# Editing an antibody Fv against an IS110 family transposase

## The starting design

The starting design was an antibody Fv modelled against a sequence from an IS110 family transposase of Alphaproteobacteria.

Target: MDQNSTIIAVVELSQSSWLVAGMLPGVERQPRKKLEPNPERLLGLLHRWRDEAVKASRTITRIALAFEAGRSPPRYRVEENL

Starting Fv: VH: EVQLLESGGGLVQPGGSLRLSCAASGITLRDGNAMYWVRQAPGKGLEWIGSIIIEEGDYTYYADSAKGRFTISRDNSKNTLYLQMNSLRAEDTAVYYCARSISLKDENKNLWGQGTLVTVSS VL: DIQMTQSPSSLSASVGDRVTITCQASESAFLNFLAWYQQKPGKAPKLLIYRASNLLSGVPSRFSGSGSGTDFTLTISSLQPEDFATYYCQQVLMGVTIPRTFGGGTKVEIK

Structure prediction before any mutation:
Amino acid sequence: MDQNSTIIAVVELSQSSWLVAGMLPGVERQPRKKLEPNPERLLGLLHRWRDEAVKASRTITRIALAFEAGRSPPRYRVEENL
Amino acid sequence: EVQLLESGGGLVQPGGSLRLSCAASGITLRDGNAMYWVRQAPGKGLEWIGSIIIEEGDYTYYADSAKGRFTISRDNSKNTLYLQMNSLRAEDTAVYYCARSISLKDENKNLWGQGTLVTVSS
Amino acid sequence: DIQMTQSPSSLSASVGDRVTITCQASESAFLNFLAWYQQKPGKAPKLLIYRASNLLSGVPSRFSGSGSGTDFTLTISSLQPEDFATYYCQQVLMGVTIPRTFGGGTKVEIK
């Protein structure tokens, strides 16, 4: 996985909120955001993070998502060309 | 109380343009959930047209049927969402609804407007 | 290219009957984000069920939702006269866009 072109986002799921943590190429701070459970809000956040990495002079070709909810095994999704 | 009210529908010829408005009251668009447009052709089912995600910087998304022809925007000072429709075709004839995305946190704000009719006909 | 198949397209039933409506998607719903809506003639759709099985407050307990992945069910345990309506499922997918794909609808008629 090319870490210079990939955003990694980990989503901790609960009934009332999604806690999202990101690793953005070229950005020193690892951002975190608490969202109401809503797919549109998550996509918007991921696009804002892509724009943030682009301002740090990186080309983003994909976002790797990992989801975890307590005792459930993590689920993974990789999206390209977001 | 909390309401979404669409307006701006009417009769328009093919190739024409129309701008629909969705005025919100009792909620503020700036800090709300995602908003979207859904249409329903006469006697047909519901079709998602596009969404706007405001909290993160007004990101917009469109169905293939709308991409390149329709634009979602908003005006915070008027607390109003817009759907600009260009290059209209007969198959765009429908009632157009605006809606707020689902929130269990605030169930009385899971809203649809009453709809506004757009008729595209020669 | 995502398709939602809702069955049946229409049905007739008597007051008190158990009614089952199904929704099948060509791809798995993102985190079980499947909603059920009720629409009466001339009115906007009304949300009944969120995330497959979460009944909104104020919705009668005779309504329930179940399922996961690609197969989802709306059940009305004891049909009432006010349940005459068309019912739609709605799936959310995560990707380049977030299409909110609706099923074709099920018209429920009271005998």
């Amino acid at each position: 996985m090319d870490q210079n072109s990939t955003i990694i986002a980990v989503v901790e799921l609960s009934q009332s909120s999604w806690l999202v943590a990101g690793m953005l190429p070229g950005v020193e701070r690892q951002p975190r955001k608490k969202l109401e459970p809503n797919p549109e809000r998550l996509l918007g956040l991921l696009h804002r993070w892509r724009d943030e990495a682009v301002k740090a002079s990186r080309t983003i070709t994909r976002i790797a998502l990992a989801f975890e909810a307590g005792r459930s095994p993590p689920r993974y999704r990789v999206e390209e060309n977001l | 109380e909390v309401q979404l009210l669409e307006s701006g529908g009417g009769l328009v010829q093919p190739g024409g343009s129309l701008r629909l408005s969705c005025a919100a009251s009792g909620i503020t668009l700036r800090d709300g959930n995602a908003m979207y447009w859904v249409r329903q052709a006469p006697g047909k089912g519901l079709e998602w047209i596009g969404s706007i995600i405001i909290e993160e910087g007004d990101y917009t998304y469109y169905a293939d049927s709308a991409k390149g022809r329709f634009t979602i925007s908003r005006d915070n000072s008027k607390n109003t969402l817009y759907l600009q429709m260009n290059s209209l075709r007969a198959e765009d004839t429908a009632v157009y609804y605006c809606a707020r995305s689902i929130s269990l946190k605030d169930e009385n704000k899971n809203l649809w407007g009453q709809g506004t009719l757009v008729t595209v006909s020669s | 290219d995502i398709q939602m198949t809702q069955s049946p397209s229409s049905l007739s039933a008597s007051v008190g009957d158990r009614v089952t409506i199904t929704c099948q998607a060509s791809e798995s719903a993102f985190l079980n984000f499947l909603a059920w809506y009720q629409q009466k003639p001339g009115k906007a759709p009304k949300l009944l069920i969120y995330r497959a099985s979460n009944l909104l407050s104020g919705v009668p307990s005779r309504f329930s939702g179940s399922g996961s992945g690609t197969d989802f069910t709306l059940t009305i345990s004891s049909l009432q006269p006010e349940d005459f309506a068309t019912y739609y499922c709605q799936q959310v997918l995560m990707g380049v866009t977030i299409p909110r794909t609706f099923g074709g609808g099920t018209k429920v008629e009271i005998k």

All structures and binding outcomes here were computed, not measured. Numbering is sequential along each chain; binder residues are marked VH or VL, and unmarked residues belong to the target.

VH made most of the polar contacts. VH E55 and VH E56 formed salt bridges among target K33, R41 and R48, while VH Y59 and VH Y61 lay along the helix bearing H47. VL covered a more hydrophobic surface that included L13, W18, P39, L43 and F67, and VL R100 paired with target E40.

Each variant was built on the best design so far, called the baseline, and compared with it.

## Variant 1: VH S103V and VH L104I

Benchmarked against the baseline, this variant ranked far lower for predicted binding and was dropped. VH S103 had hydrogen-bonded to target E36, which VH L104 only grazed. Valine cannot make that side-chain bond, but the variant could not be placed reliably on the target, so the cause remained uncertain.

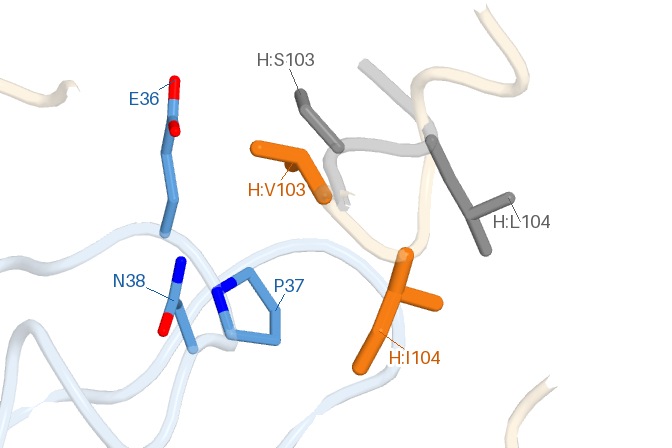
VH S103V and VH L104I beside target E36, P37 and N38, with old side chains gray, new ones orange and target residues blue. Dashes in these pictures mark polar contacts in a single prediction; the text follows the consensus of the predictions, so the two can differ.

## Variant 2: VH A34P and VH I102H

This pair registered a predicted improvement and became the baseline. VH P34 kept alanine's contact with E40 and added R41, while VH position 102 stayed at the fringe. VH E55 traded its R41 salt bridge for contacts with G44, L45 and R48. Proline may have added surface or stiffened the loop, though neither edit was tested alone.

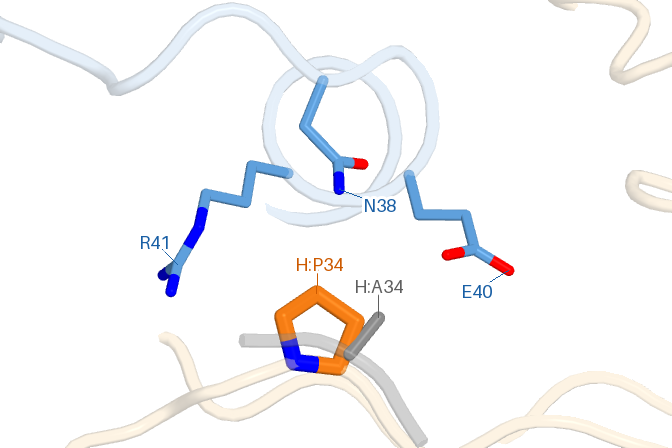
VH A34P beside target N38, E40 and R41.

## Variant 3: VH S103G and VL F30P

The bottom line was poorer predicted binding, and the baseline stood. Glycine gave up the hydrogen bond from VH S103 to E36. VL F30 had rested against P39 and F67, whereas proline made a backbone hydrogen bond to R75 instead. Losing aromatic cover on a hydrophobic patch plausibly contributed.

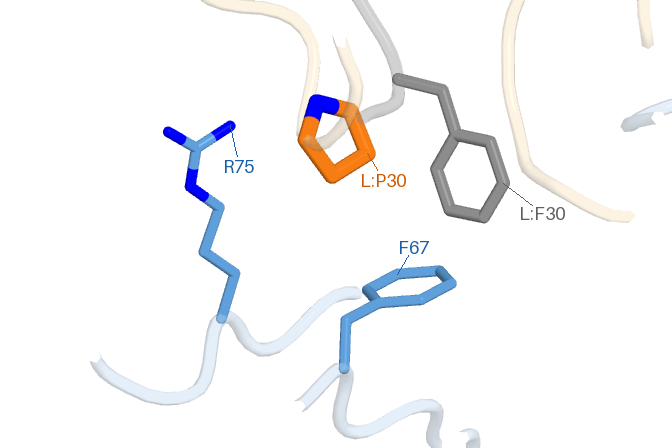
VL F30P near target F67 and R75, with the old binder superimposed on the new pose.

## Variant 4: VH G32D and VH I53V

When these edits were introduced, predicted binding improved, and both were kept. VH V53 contacted E40 and R41, where isoleucine had reached only E40, and VH Y36 also met E40. VH D32 only brushed R41 in this model, without glycine's backbone hydrogen bond. An acid near that arginine or a better-fitting valine could have helped.

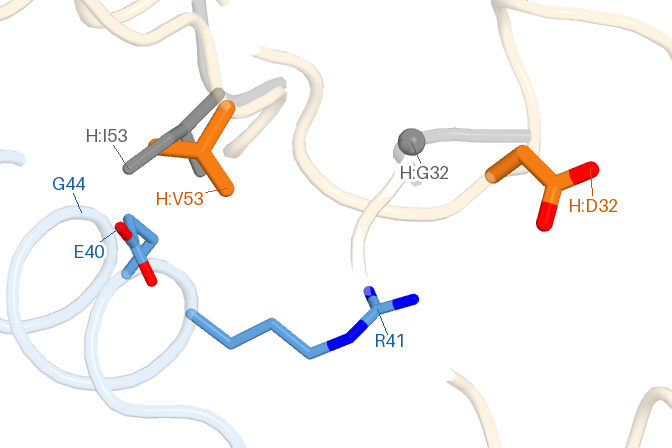
VH G32D and VH I53V with target E40, R41 and G44.

## Variant 5: VH P34I and VL L31R

Set against the baseline, this variant ranked lower for predicted binding and was discarded. VH I34 kept proline's partners, though VH N33 lost its hydrogen bond to R41. VL L31 had nestled against L13, W18 and F67, and arginine retained only L13. A charged side chain probably suited that nonpolar patch poorly.

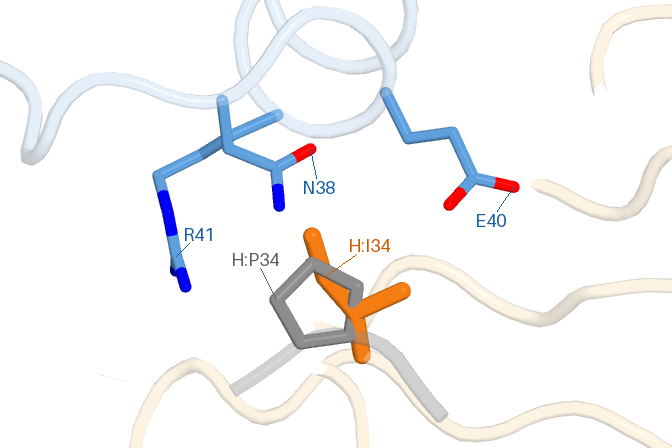
VH P34I beside target N38, E40 and R41.

## Variant 6: VH E55D and VL P99I

The computed result was an improvement, and this variant became the baseline. VH D55 kept the salt bridges to K33 and R48 while giving up contact with G44, so the shorter acid still reached both charges. VL position 99 had no stable target contact before or after. Elsewhere, VH Y61 gained a hydrogen bond to the G44 backbone, VL R51 met P37 and VL V96 met E80, suggesting that either edit subtly reseated the Fv.

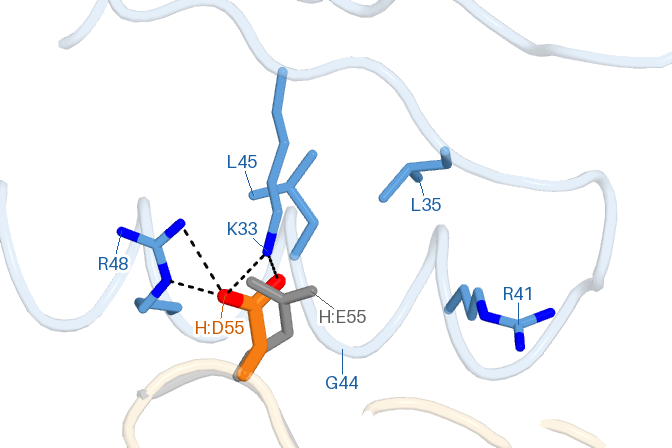
VH E55D among target K33, G44, L45 and R48.

## Variant 7: VH S51G and VH Y59D

The verdict was weaker predicted binding, so neither edit stayed. Glycine removed the hydrogen bond from VH S51 to E40. VH Y59 had lain across G44, H47 and R48 and hydrogen-bonded to D51. Aspartate bonded to H47 but lost R48 and D51, and VH Y61 let go of H47. Either shortened side chain could explain the decline.

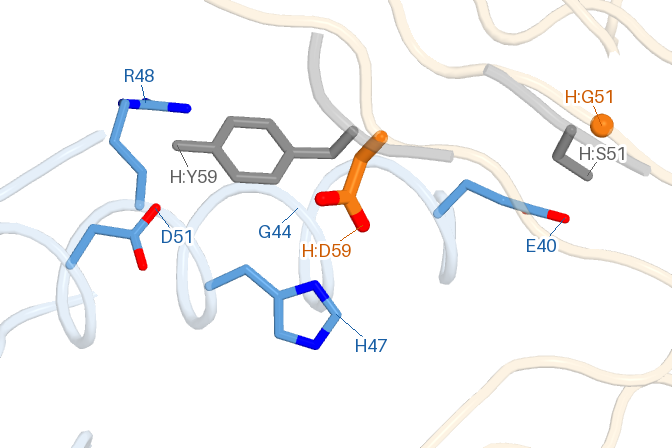
VH S51G and VH Y59D with target E40, G44, H47, R48 and D51.

## Variant 8: VH S103N and VL M94L

With these edits in place, predicted binding held about steady, and the baseline was retained. VH N103 lost serine's hydrogen bond to E36. VL L94 kept P39 and made a backbone hydrogen bond to R77, but lacked methionine's reach to L42 and L43. The lost contacts appeared dispensable or compensated.

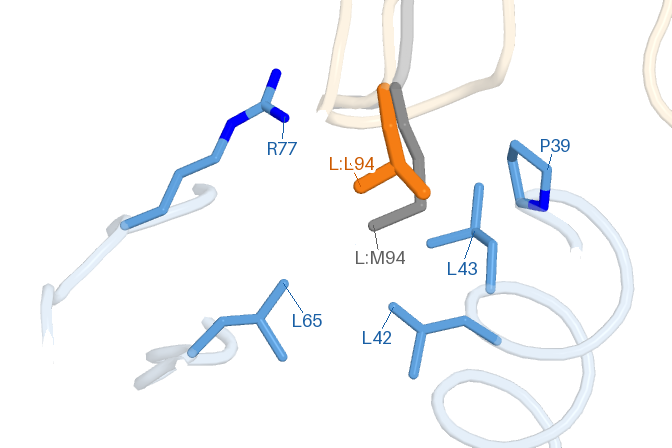
VL M94L with target P39, L42, L43 and R77.

## Variant 9: VH E56Q and VH S103L

Compared with the baseline, this variant ranked about equally for predicted binding and was not adopted. VH Q56 still leaned on R48, shedding both the salt bridge and an unfavorable approach to the like-charged E52, effects that may have cancelled. VH L103 could not hydrogen-bond to E36, which suggested that losing this bond did not alone explain variant 1.

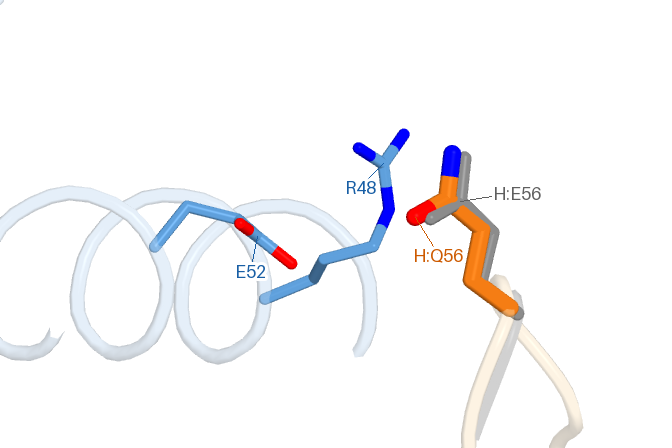
VH E56Q beside target R48 and E52.

## Variant 10: VH D55G and VL R100N

This pair registered a predicted regression and was set aside. Glycine erased the salt bridges from VH D55 to K33 and R48, and VL N100 offered E40 a neutral hydrogen bond in place of a salt bridge. Charge pairing probably mattered, but the two sites' contributions could not be separated.

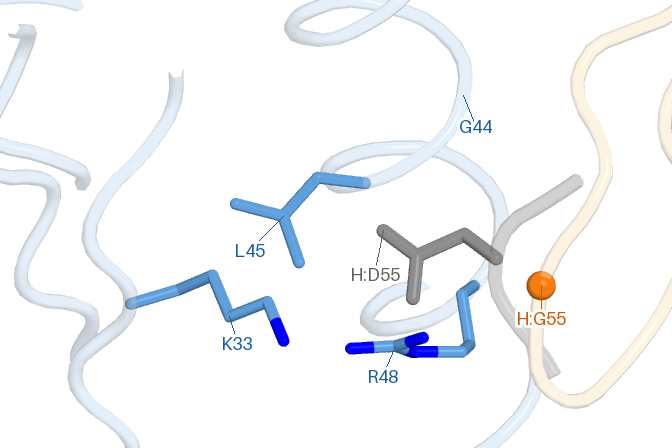
VH D55G with target K33, G44, L45 and R48.

## Variant 11: VH L104V and VL G95K

In sum, predicted binding was essentially unaffected, and the baseline stood. VH V104 lost leucine's packing against S16 and E36 but preserved the backbone hydrogen bond to E36, which needs no particular side chain. VL position 95 only skimmed the target as either glycine or lysine.

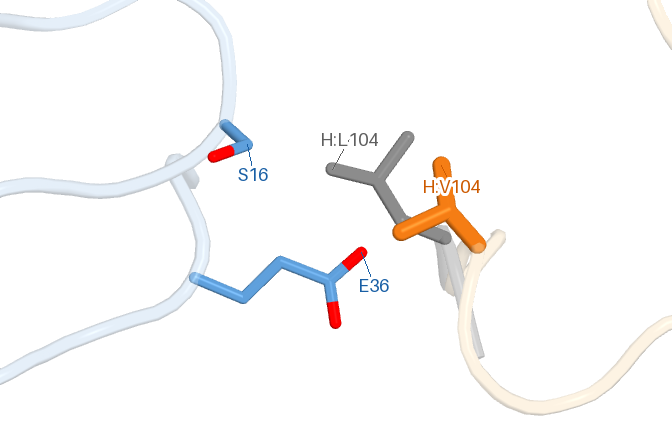
VH L104V beside target S16 and E36.

## Variant 12: VH Y59Q and VH S103Y

Once these edits were made, predicted binding declined, and both were rejected. VH Q59 kept only G44 of tyrosine's partners, and VH Y103 lost the bond to E36. The salt bridge from VH D55 to K33 also disappeared. Since the E36 bond had seemed expendable, losing the ring at VH position 59 was the likelier cause, although added bulk at VH position 103 could have contributed.

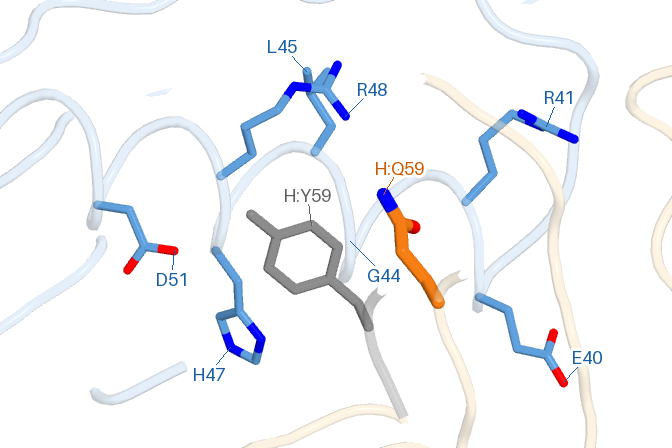
VH Y59Q along target G44, H47, R48 and D51.

## Variant 13: VH Y59H and VL R100G

Benchmarked against the baseline, this variant ranked far lower for predicted binding and went no further. The edits replaced both the tyrosine spanning the target helix and the arginine paired with E40. Weakening two anchors together was a plausible cause, but modelling gave no trustworthy complex from which to read new contacts.

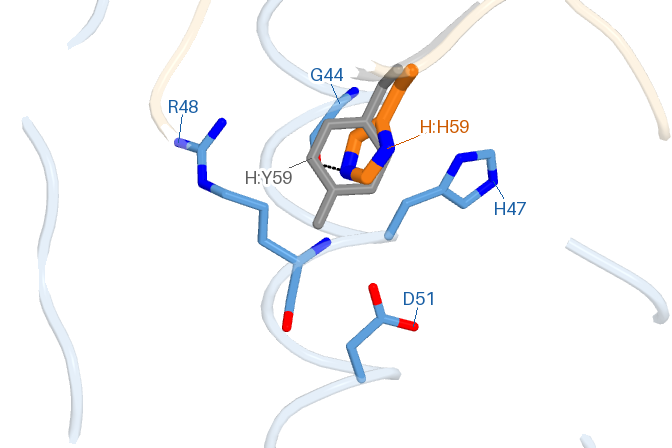
VH Y59H with target G44, H47, R48 and D51.

## Variant 14: VH Y36F and VH S51T

The computed result was no appreciable change, and the baseline remained. VH F36 lacked the hydroxyl that had bonded to N38. VH T51 kept a hydroxyl and, like serine, both touched and hydrogen-bonded to E40. These conservative edits seemed to preserve most of what the site needed.

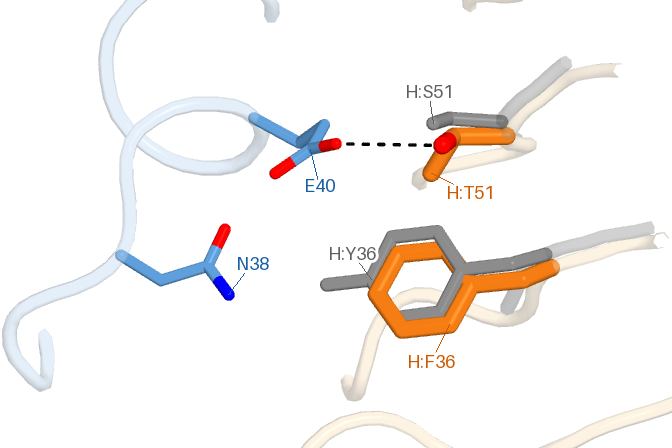
VH Y36F and VH S51T beside target N38 and E40.

## Variant 15: VH S103N and VL F33I

The bottom line was about the same predicted binding, and neither edit was carried forward. Asparagine again gave up the E36 hydrogen bond. VL F33 had covered W18, P37, N38 and P39, while isoleucine held only W18 and P39. Those hydrophobic contacts may have been the ones that counted.

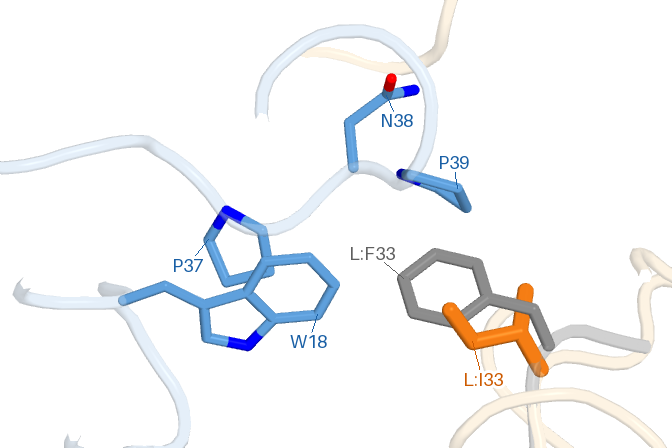
VL F33I against target W18, P37, N38 and P39.

## Variant 16: VH Y59V and VL I98K

When this pair was introduced, predicted binding fell sharply, and the variant was dropped. VH V59 scarcely reached G44 and lost tyrosine's other partners. VL I98 had sat against P39, E40 and L43, but lysine found no lasting contact, even with the acidic E40. Both chains thus lost packing, which probably accounted for the large decline.

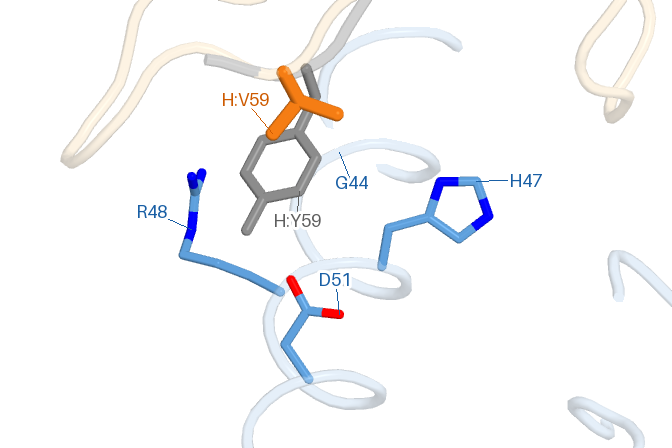
VH Y59V with target G44, H47, R48 and D51.

## Variant 17: VH Y36Q and VL F33L

Relative to the baseline, this variant ranked lower for predicted binding and was not kept. VH Q36 lost the N38 hydrogen bond, VL L33 retained only P39, and VH D32 lost a salt bridge to R41 present in the baseline. Variants 14 and 15 had tolerated edits at these positions, so the missing ring at VH position 36 or the missing W18 contact may have made the difference.

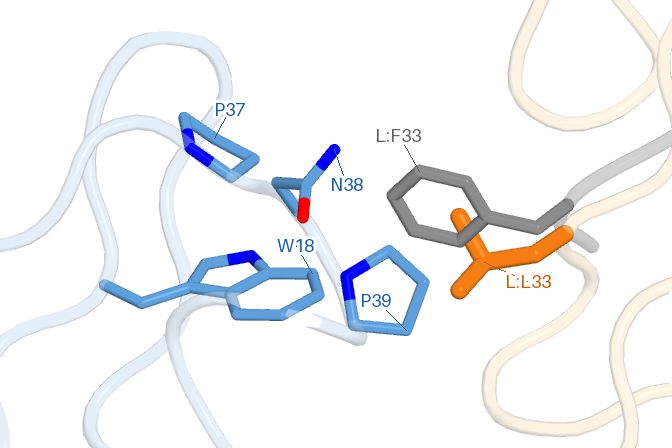
VL F33L near target W18, P37, N38 and P39.

## Variant 18: VH S51Y and VL R100Y

This pair registered a large predicted regression and was discarded. Both tyrosines contacted E40, but VH Y51 lost serine's hydrogen bond, and VL Y100 replaced the salt bridge with a hydrogen bond. VH Y59 and VH Y61 lost contacts with G44, suggesting that two bulky rings crowded E40 and shifted the Fv on the helix.

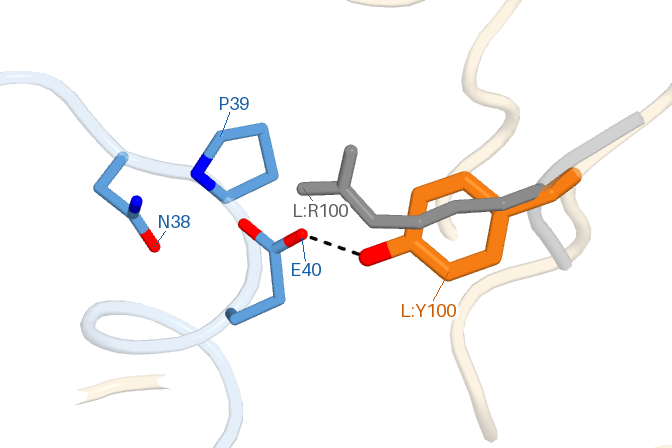
VL R100Y beside target N38, P39 and E40.

## The final design

The best design was variant 6, which ranked far above the start for predicted binding and had a confidently modelled interface. It carried VH G32D, VH A34P, VH I53V, VH E55D, VH I102H and VL P99I.

Final Fv: VH: EVQLLESGGGLVQPGGSLRLSCAASGITLRDDNPMYWVRQAPGKGLEWIGSIVIDEGDYTYYADSAKGRFTISRDNSKNTLYLQMNSLRAEDTAVYYCARSHSLKDENKNLWGQGTLVTVSS VL: DIQMTQSPSSLSASVGDRVTITCQASESAFLNFLAWYQQKPGKAPKLLIYRASNLLSGVPSRFSGSGSGTDFTLTISSLQPEDFATYYCQQVLMGVTIIRTFGGGTKVEIK

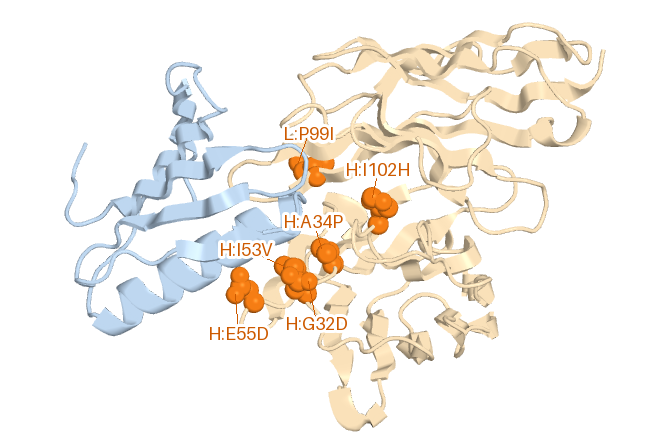
The whole final complex, with the target pale blue, the binder pale orange and side chains that differ from the start as orange spheres.

## What this target wants from a binder

The predictions favored complementary charges: VH D55 against target K33 and R48, VH D32 near R41, and VL R100 against E40. Around E40 and R41 they favored compact side chains, namely VH P34, VH V53 and a small hydroxyl-bearing residue at VH position 51. Because edits came in pairs, these individual preferences remained inferences.

They also favored tyrosine at VH position 59, long enough to span G44, H47 and R48 and bond to D51; every variant replacing it ranked lower. On the target's nonpolar surface, they favored hydrophobic residues at VL positions 30, 31, 33 and 98, with VL position 33 reaching both W18 and P39.

Some substitutions were tolerated at VH positions 36, 56, 103 and 104 and VL positions 94 and 95. The changes to avoid, by these predictions, were removing the charges at VH D55 and VL R100, replacing VH Y59, crowding E40 with large rings, and putting positive charges at VL positions 31 and 98.